An antibody Fv against an archaeal DUF2551 protein

An arginine, with its long hydrocarbon stem and charged tip, stood on a helix of our target, the DUF2551 domain-containing protein from Archaeoglobales. The mostly helical surface around it was the site for an antibody Fv, which a script altered one design at a time. Every structure and every effect on binding came from computation, and none was measured.

The target sequence: MSVKDEGVKGEEVKESADVNPKVTKEIEVRLRKYLDRDKKKVRSALLRILLSGKKYTTDEIYEELKASGVDIKMRGVSAMVGLISARLGIVKMELGNKNRYYLKKEYYDLVRRILEEYMIKAEKNED

The starting Fv: VH: EVQLEESGGGLVTPGGSLRLSCAASGYTMSYRDSSWVRQTPEKRLEWVAFILAFFSVASYPDTVKGRFTISRDDAKNTLYLQMSSLQSEDTAMYYCTRELLLTLEYWGRGTTLTVSS VL: QAVVTQESALTTSPGETVTLTCRSSTGAVEGSYAVNWVQEKPDHLFTGLIGATNRKLAGVPVRFSGSLIGGKAALTITGAQTEDEAIYFCALDTFITTVFGGGTKLTVL

Co-folded model of the target and the binder:
Amino acid sequence: MSVKDEGVKGEEVKESADVNPKVTKEIEVRLRKYLDRDKKKVRSALLRILLSGKKYTTDEIYEELKASGVDIKMRGVSAMVGLISARLGIVKMELGNKNRYYLKKEYYDLVRRILEEYMIKAEKNED
Amino acid sequence: EVQLEESGGGLVTPGGSLRLSCAASGYTMSYRDSSWVRQTPEKRLEWVAFILAFFSVASYPDTVKGRFTISRDDAKNTLYLQMSSLQSEDTAMYYCTRELLLTLEYWGRGTTLTVSS
Amino acid sequence: QAVVTQESALTTSPGETVTLTCRSSTGAVEGSYAVNWVQEKPDHLFTGLIGATNRKLAGVPVRFSGSLIGGKAALTITGAQTEDEAIYFCALDTFITTVFGGGTKLTVL
């Protein structure tokens, strides 16, 4: 696991005012379904990495997941990031020599809340 | 009711080793992140170890990396901090904490480590 | 490495509103942090107050609130009480690390 940092730029704070409630609810439904399929806790680990607010290449995500103890191959990371970007709509891509992915600002609170619920639910269901 | 109880603190000479324990009750420890946080005699709080929910992977600040090891025994519902190469700067009250995604939910009452010749 | 800065001491009176702040040396505090506020009372009694920047933990009085103001994290006590006299720490927490501020000693006279 890499060393910490507080991460992001705060030059404006209007993302919640710009977000359509219908879109947010659709993303919430997709997030819950995404985590319902998380048998090995890999999807929750990816979302936790993105909650740091850093911009990551897929190589960097792979290294962070491996450092977190997740058993995954690089091809799996690329496929997973591609799907989360295309289907969940919560990730932005910044073009460069290697593309960088990061969580859209307006969804940090939603992702955090859903992941918290998932962790609480997972504890209850394992009993 | 959630409870965290640290134990194992004491007096150690420089270069020595000690293991702290934190017994958890009221929840399953592996389903939450856990940390060790210490308060120095100067009253500063310092994070010293973190272990992820669901996994055994840990992280540490540079000040203790290589000397401290956090671990969790799921069968005993207990968190550990193994400390070695202890120095006077490690003197502190040590707390275990339960976290839920970066939220410091619960604190134990602490156990004292004194490193002195 | 980030340095987290808090007021060293603040004095208020019962019934007054007081705001404690928490700043990062690396830039504005944004929503990607889980900002924690923790209260320390005598005999090393630590109580979590706020997590995830603005979410009160169970049992925390309604007078406590957390927010982001001007690129800083803030803990506001609306209608301070004498029992609120304590040391208040903020923590800027990422998935990987936690960095604590130096603490603010709040005196309520």

Numbering ran sequentially along each chain, with antibody residues marked VH or VL. That arginine was target Arg48, and it began in a salt bridge with VH Asp33. VH Arg32 paired with target Glu123 and VL Arg55 with target Glu116, while VH Phe54, Leu100 and Leu101 gathered around target Met119. Each design was built on the best one so far, the reference, and compared with it.

VH Tyr31Lys, in CDR-H1, was strongly disfavored by the calculation. The tyrosine had rested against target Ala122, Glu123 and Glu126, and with lysine the complex could not be placed reliably. A positive charge might have seemed suited to those glutamates, but the broad ring probably mattered more.

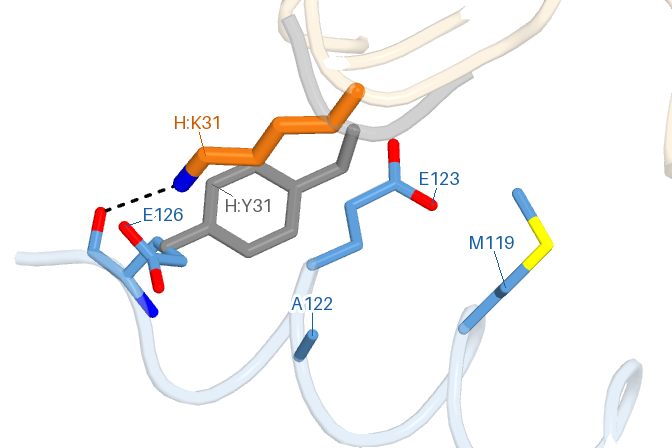
VH Tyr31Lys, with the old side chain in gray, the new one in orange, and target Met119, Ala122, Glu123 and Glu126 in blue. The close-ups each come from a single predicted structure, whose polar contacts are dashed; some don't hold up in repeat predictions, and the text doesn't count them.

VH Leu52Thr, in CDR-H2, was predicted to boost binding greatly, and this design became the reference. Threonine lay against target Arg48, as leucine had, while the Fv shifted and VH Leu101 lost its contact with that arginine. A smaller, more polar neighbor may have suited the charged group, though the contacts alone did not explain so large a gain.

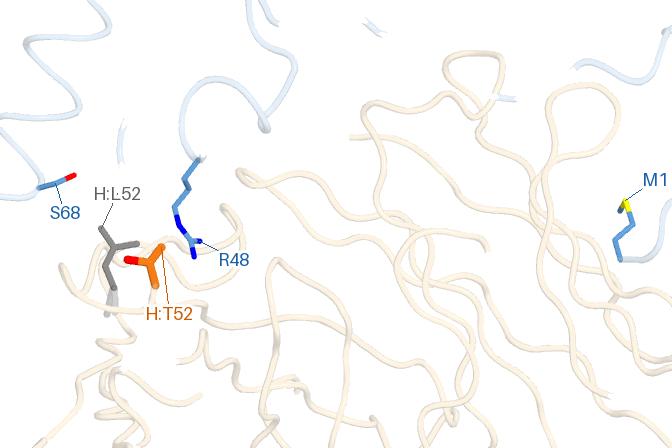
VH Leu52Thr with target Met1, Arg48 and Ser68.

VL Gly31Asp, in CDR-L1, left predicted binding about the same and was not kept. Glycine had grazed target Tyr108 and Arg112, and in a shifted pose aspartate only brushed target Lys105, apparently too lightly for the opposite charges to help.

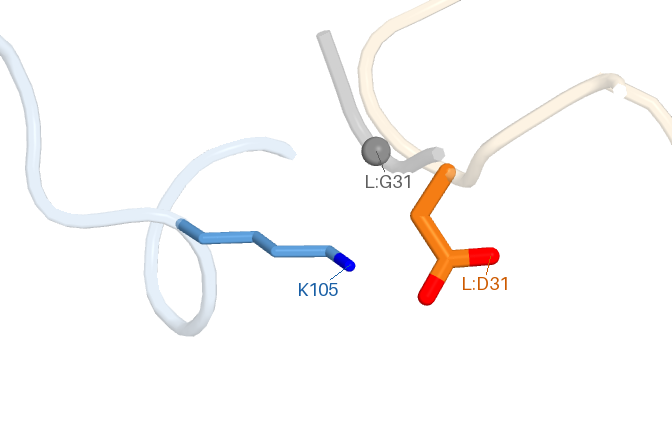
VL Gly31Asp beside target Lys105.

The calculation heavily disfavored VH Leu100Asn, in CDR-H3. Leucine had nestled against target Glu116, Met119 and Ile120, whereas asparagine yielded no dependable pose. A polar amide was probably a poor partner for that largely greasy patch.

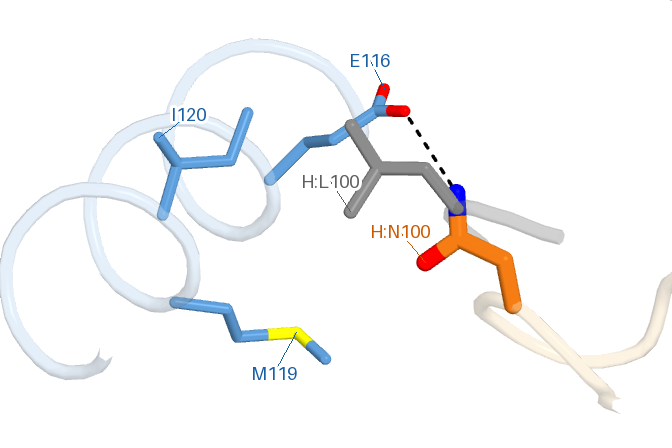
VH Leu100Asn with target Glu116, Met119 and Ile120.

VH Tyr27Asn, in CDR-H1, was predicted to diminish binding sharply. The tyrosine had only skimmed target Glu123, yet without it the binding mode became uncertain. So faint a contact did not account for the result; perhaps the ring supported the shape of its own loop.

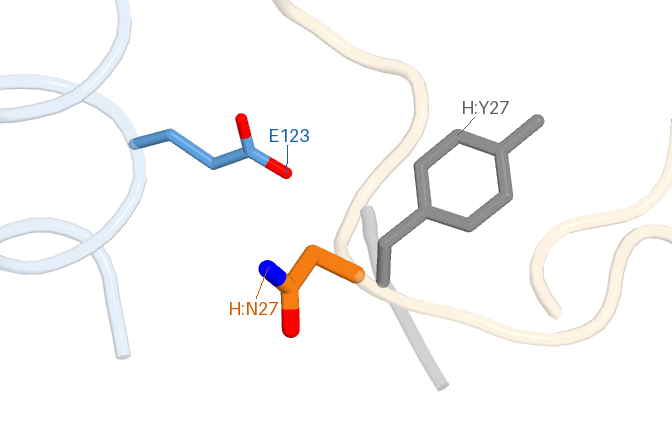
VH Tyr27Asn beside target Glu123.

Back in CDR-H3, VH Leu100Tyr was strongly disfavored by the calculation. No trustworthy arrangement replaced leucine's fit against target Glu116, Met119 and Ile120. Taken with the asparagine result, this suggested a need for a nonpolar side chain of moderate size, with tyrosine too bulky or rigid.

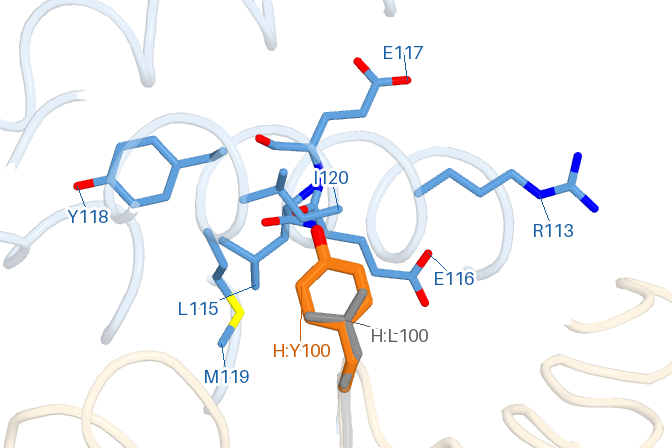
VH Leu100Tyr laid onto the earlier design's pose, among target residues including Glu116, Met119 and Ile120.

With VL Ser32Gly, in CDR-L1, computed binding was essentially unchanged, and the reference stood. Serine's contact with target Tyr108 disappeared, but the Fv moved, and both VH Thr103 and the backbone of VH Leu101 gained hydrogen bonds to target Arg112. The loss and gains may have canceled out.

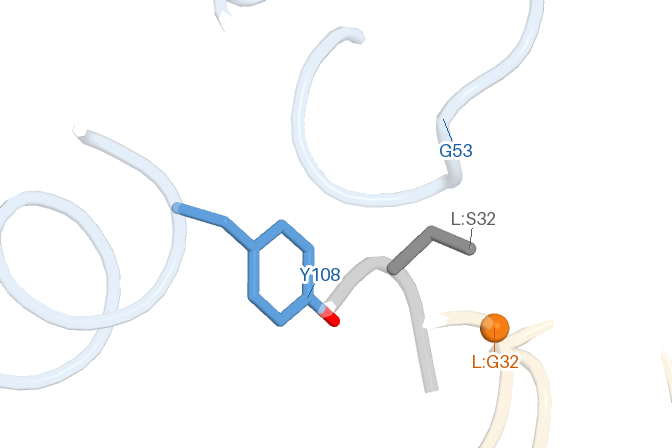
VL Ser32Gly with target Gly53 and Tyr108.

One design combined VH Arg32Phe in CDR-H1 with VH Phe55Asn in CDR-H2, and was predicted to diminish binding greatly. The arginine had formed a salt bridge with target Glu123, and the original phenylalanine had covered target Lys41, Ala45, Ser68 and Val70. No reliable pose remained, and either the lost charge or the lost ring could have been responsible.

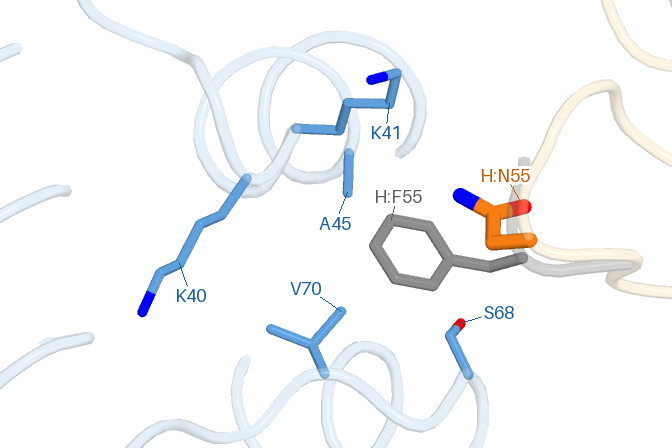
VH Phe55Asn laid onto the earlier design's pose, with target Lys40, Lys41, Ala45, Ser68 and Val70.

VH Asp33Gln, in CDR-H1, was disfavored by a wide margin in the calculation. Aspartate had paired with target Arg48, and the glutamine design could not be positioned with confidence. Glutamine offered hydrogen bonding but no charge, so the salt bridge was the likely loss that counted.

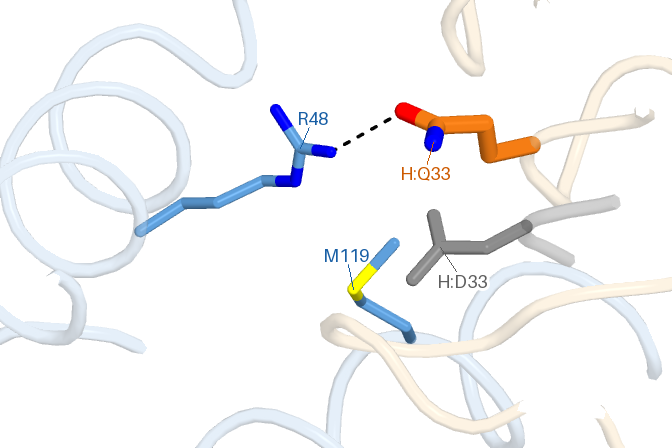
VH Asp33Gln with target Arg48 and Met119.

Together, VH Tyr31Lys and VH Leu101Phe were predicted to diminish binding severely. The tyrosine had leaned on target Ala122 and Glu123, and the CDR-H3 leucine on target Arg112, Leu115, Glu116 and Met119. The new complex was too uncertain to interpret. Because the lysine swap had already been costly alone, this design said little about phenylalanine.

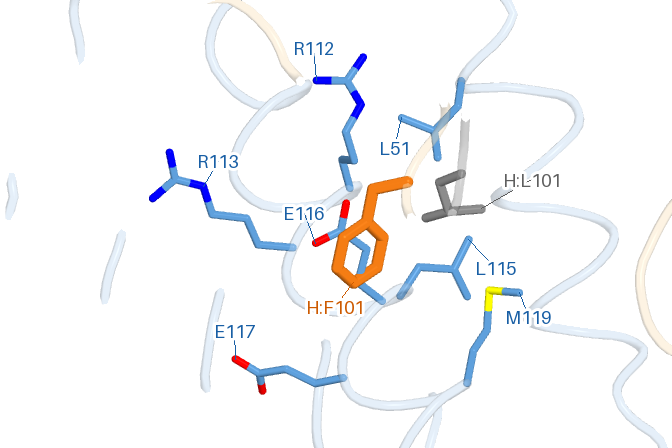
VH Leu101Phe laid onto the earlier design's pose, among target residues including Arg112, Leu115, Glu116 and Met119.

VH Leu102Gln in CDR-H3, paired with VL Ile96Tyr in CDR-L3, was favored by the calculation, and both swaps entered the reference. The leucine had made no consistent target contact, while glutamine just reached target Arg48. The isoleucine had lain against target Lys54, while tyrosine settled on Arg48. As the Fv shifted, VL Ser32 left target Tyr108 and VL Phe95 left target Leu51. An aromatic ring against arginine was a plausible source of the gain, but neither swap was tested alone.

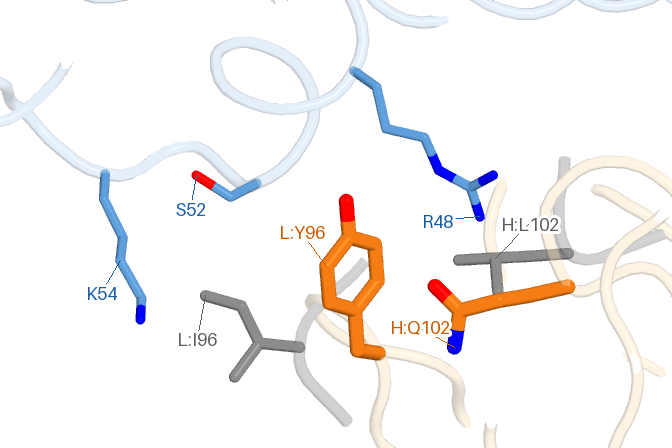
VL Ile96Tyr and VH Leu102Gln with target Arg48, Ser52 and Lys54.

On this new reference, VH Tyr31Lys was again predicted to diminish binding greatly. This time a pose emerged, in which lysine touched target Glu123 but gave up tyrosine's contacts with Ala122 and Glu126. Elsewhere VH Phe54 lost target Met119, and VH Phe55 traded target Ala45 for Gly69. New packing of VH Arg32 against target Glu123 and VL Phe95 against target Arg48 evidently did not compensate.

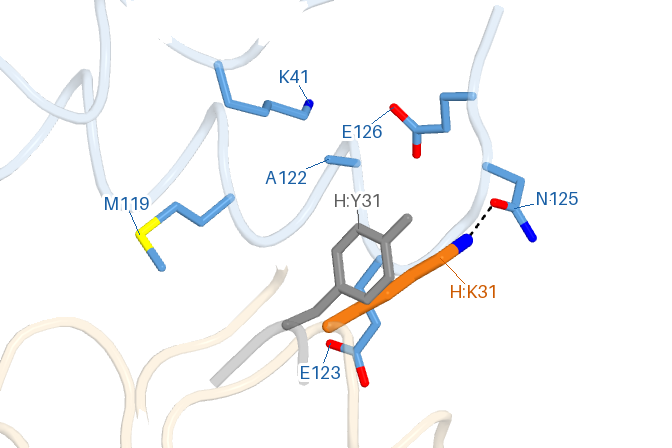
VH Tyr31Lys among target residues including Met119, Ala122, Glu123 and Glu126.

VL Thr53Pro, in CDR-L2, was disfavored by the calculation. Threonine had no lasting contact with the target, whereas proline met target Asp109. In the altered pose VH Arg32 reached target Ile120, and VH Phe55 again exchanged target Ala45 for Gly69. These contacts gave no clear reason for the decline, though proline may have strained the loop.

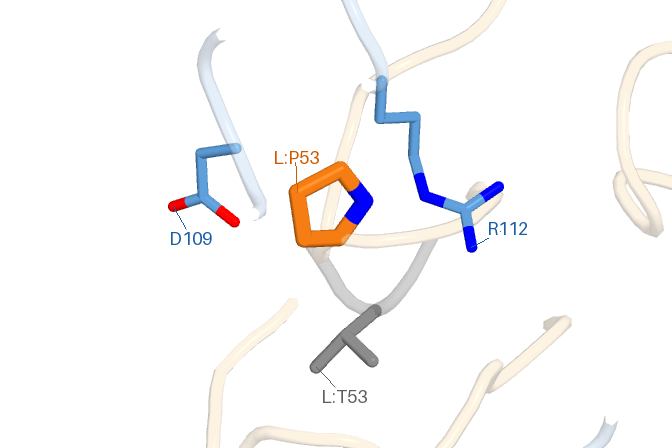
VL Thr53Pro with target Asp109 and Arg112, the old binder laid onto the new pose.

In the same loop, VL Arg55Gly was predicted to diminish binding steeply. Arginine had bridged to target Glu116 and rested against target Arg113 despite their like charges. Glycine held on to neither, and the pose moved. The salt bridge and packing seemed to outweigh any repulsion.

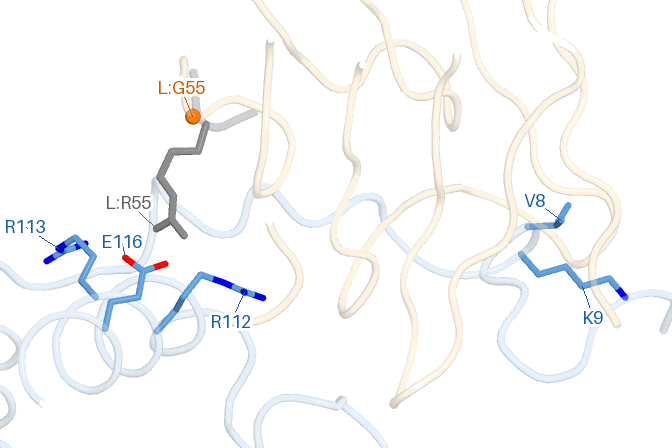
VL Arg55Gly among target residues including Arg112, Arg113 and Glu116.

The CDR-H1 pair VH Tyr27Arg and VH Arg32Lys was heavily disfavored by the calculation. Both original residues had met target Glu123, the tyrosine faintly and the arginine through a salt bridge, and their replacements gave no convincing pose. Positive charge near that glutamate was apparently not enough, although the two swaps could not be judged separately.

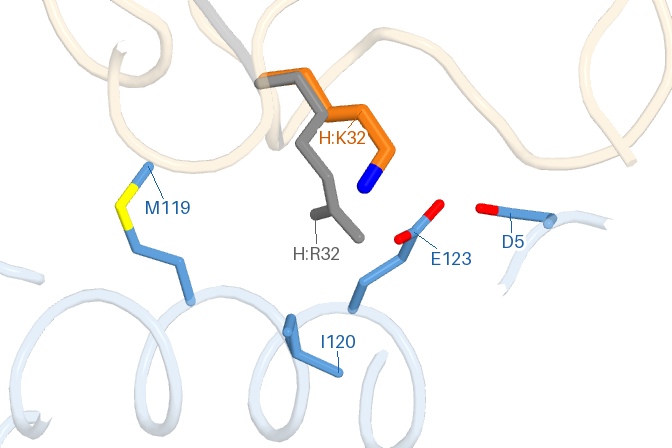
VH Arg32Lys laid onto the earlier design's pose, with target Asp5, Met119, Ile120 and Glu123.

VL Ala34Thr, in CDR-L1, was predicted to boost binding and was carried into the reference. Alanine had lacked a stable target contact, and threonine only grazed target Arg112. The Fv resettled, however, so that VH Thr103 formed a hydrogen bond to that arginine and VL Ala52 packed against it. The benefit was therefore probably indirect.

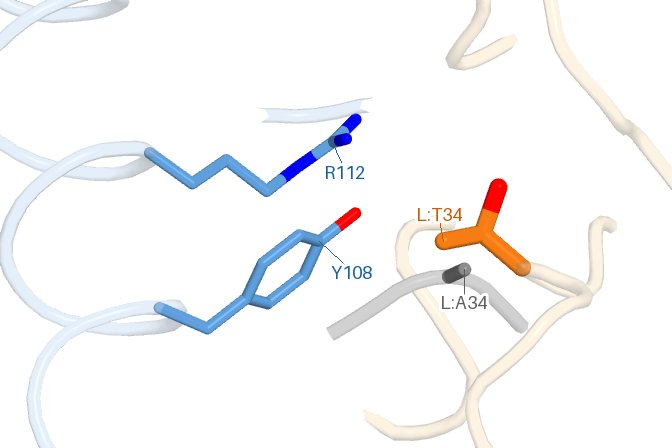
VL Ala34Thr with target Tyr108 and Arg112.

VL Arg55Tyr was strongly disfavored by the calculation. The arginine, now near the like charge of target Arg112, had kept its salt bridge to target Glu116, and tyrosine left the placement of the Fv unresolved. With both glycine and a large ring faring poorly here, the missing positive charge was the simplest explanation.

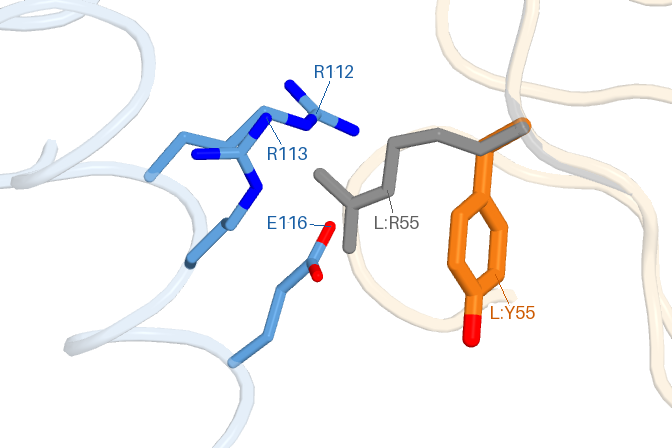
VL Arg55Tyr laid onto the earlier design's pose, with target Arg112, Arg113 and Glu116.

The best design overall thus carried VH Leu52Thr, VH Leu102Gln, VL Ala34Thr and VL Ile96Tyr. The calculation favored it greatly over the start, and its interface was modelled with confidence.

Its sequence: VH: EVQLEESGGGLVTPGGSLRLSCAASGYTMSYRDSSWVRQTPEKRLEWVAFITAFFSVASYPDTVKGRFTISRDDAKNTLYLQMSSLQSEDTAMYYCTRELLQTLEYWGRGTTLTVSS VL: QAVVTQESALTTSPGETVTLTCRSSTGAVEGSYTVNWVQEKPDHLFTGLIGATNRKLAGVPVRFSGSLIGGKAALTITGAQTEDEAIYFCALDTFYTTVFGGGTKLTVL

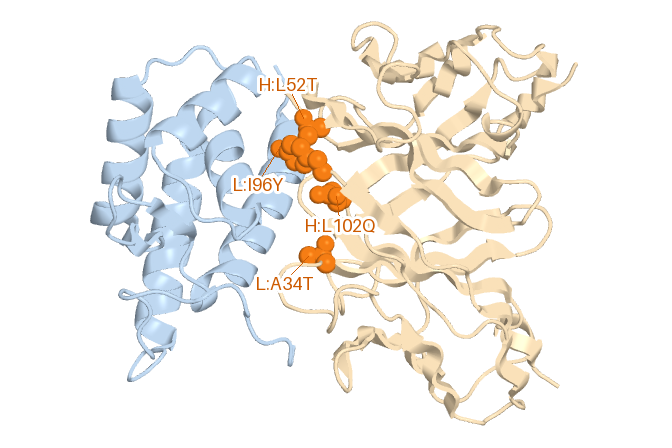
The whole final complex, with the target in pale blue, the binder in pale orange, and side chains that differ from the start as orange spheres.

So what did this target want from a binder? The predictions favored matched charges: aspartate at VH 33 for target Arg48, arginine at VL 55 for target Glu116 and, less certainly because it was never changed alone, arginine at VH 32 for target Glu123. They favored a medium-sized nonpolar side chain, leucine, at VH 100 against target Met119, and a tyrosine ring at VH 31 across target Ala122, Glu123 and Glu126. VH Phe54, Phe55 and Leu101 supplied further hydrophobic packing, though no design isolated their contributions.

The predicted gains clustered around target arginines. Near Arg48 they came with threonine at VH 52 and with the combination of VL Tyr96 and VH Gln102, and near Arg112 with threonine at VL 34. The predictions argued against neutralizing the salt bridges, putting an amide or a bulky ring at VH 100, introducing proline at VL 53, or giving up the tyrosines at VH 27 and VH 31, even where nearby glutamates made a positive charge look inviting.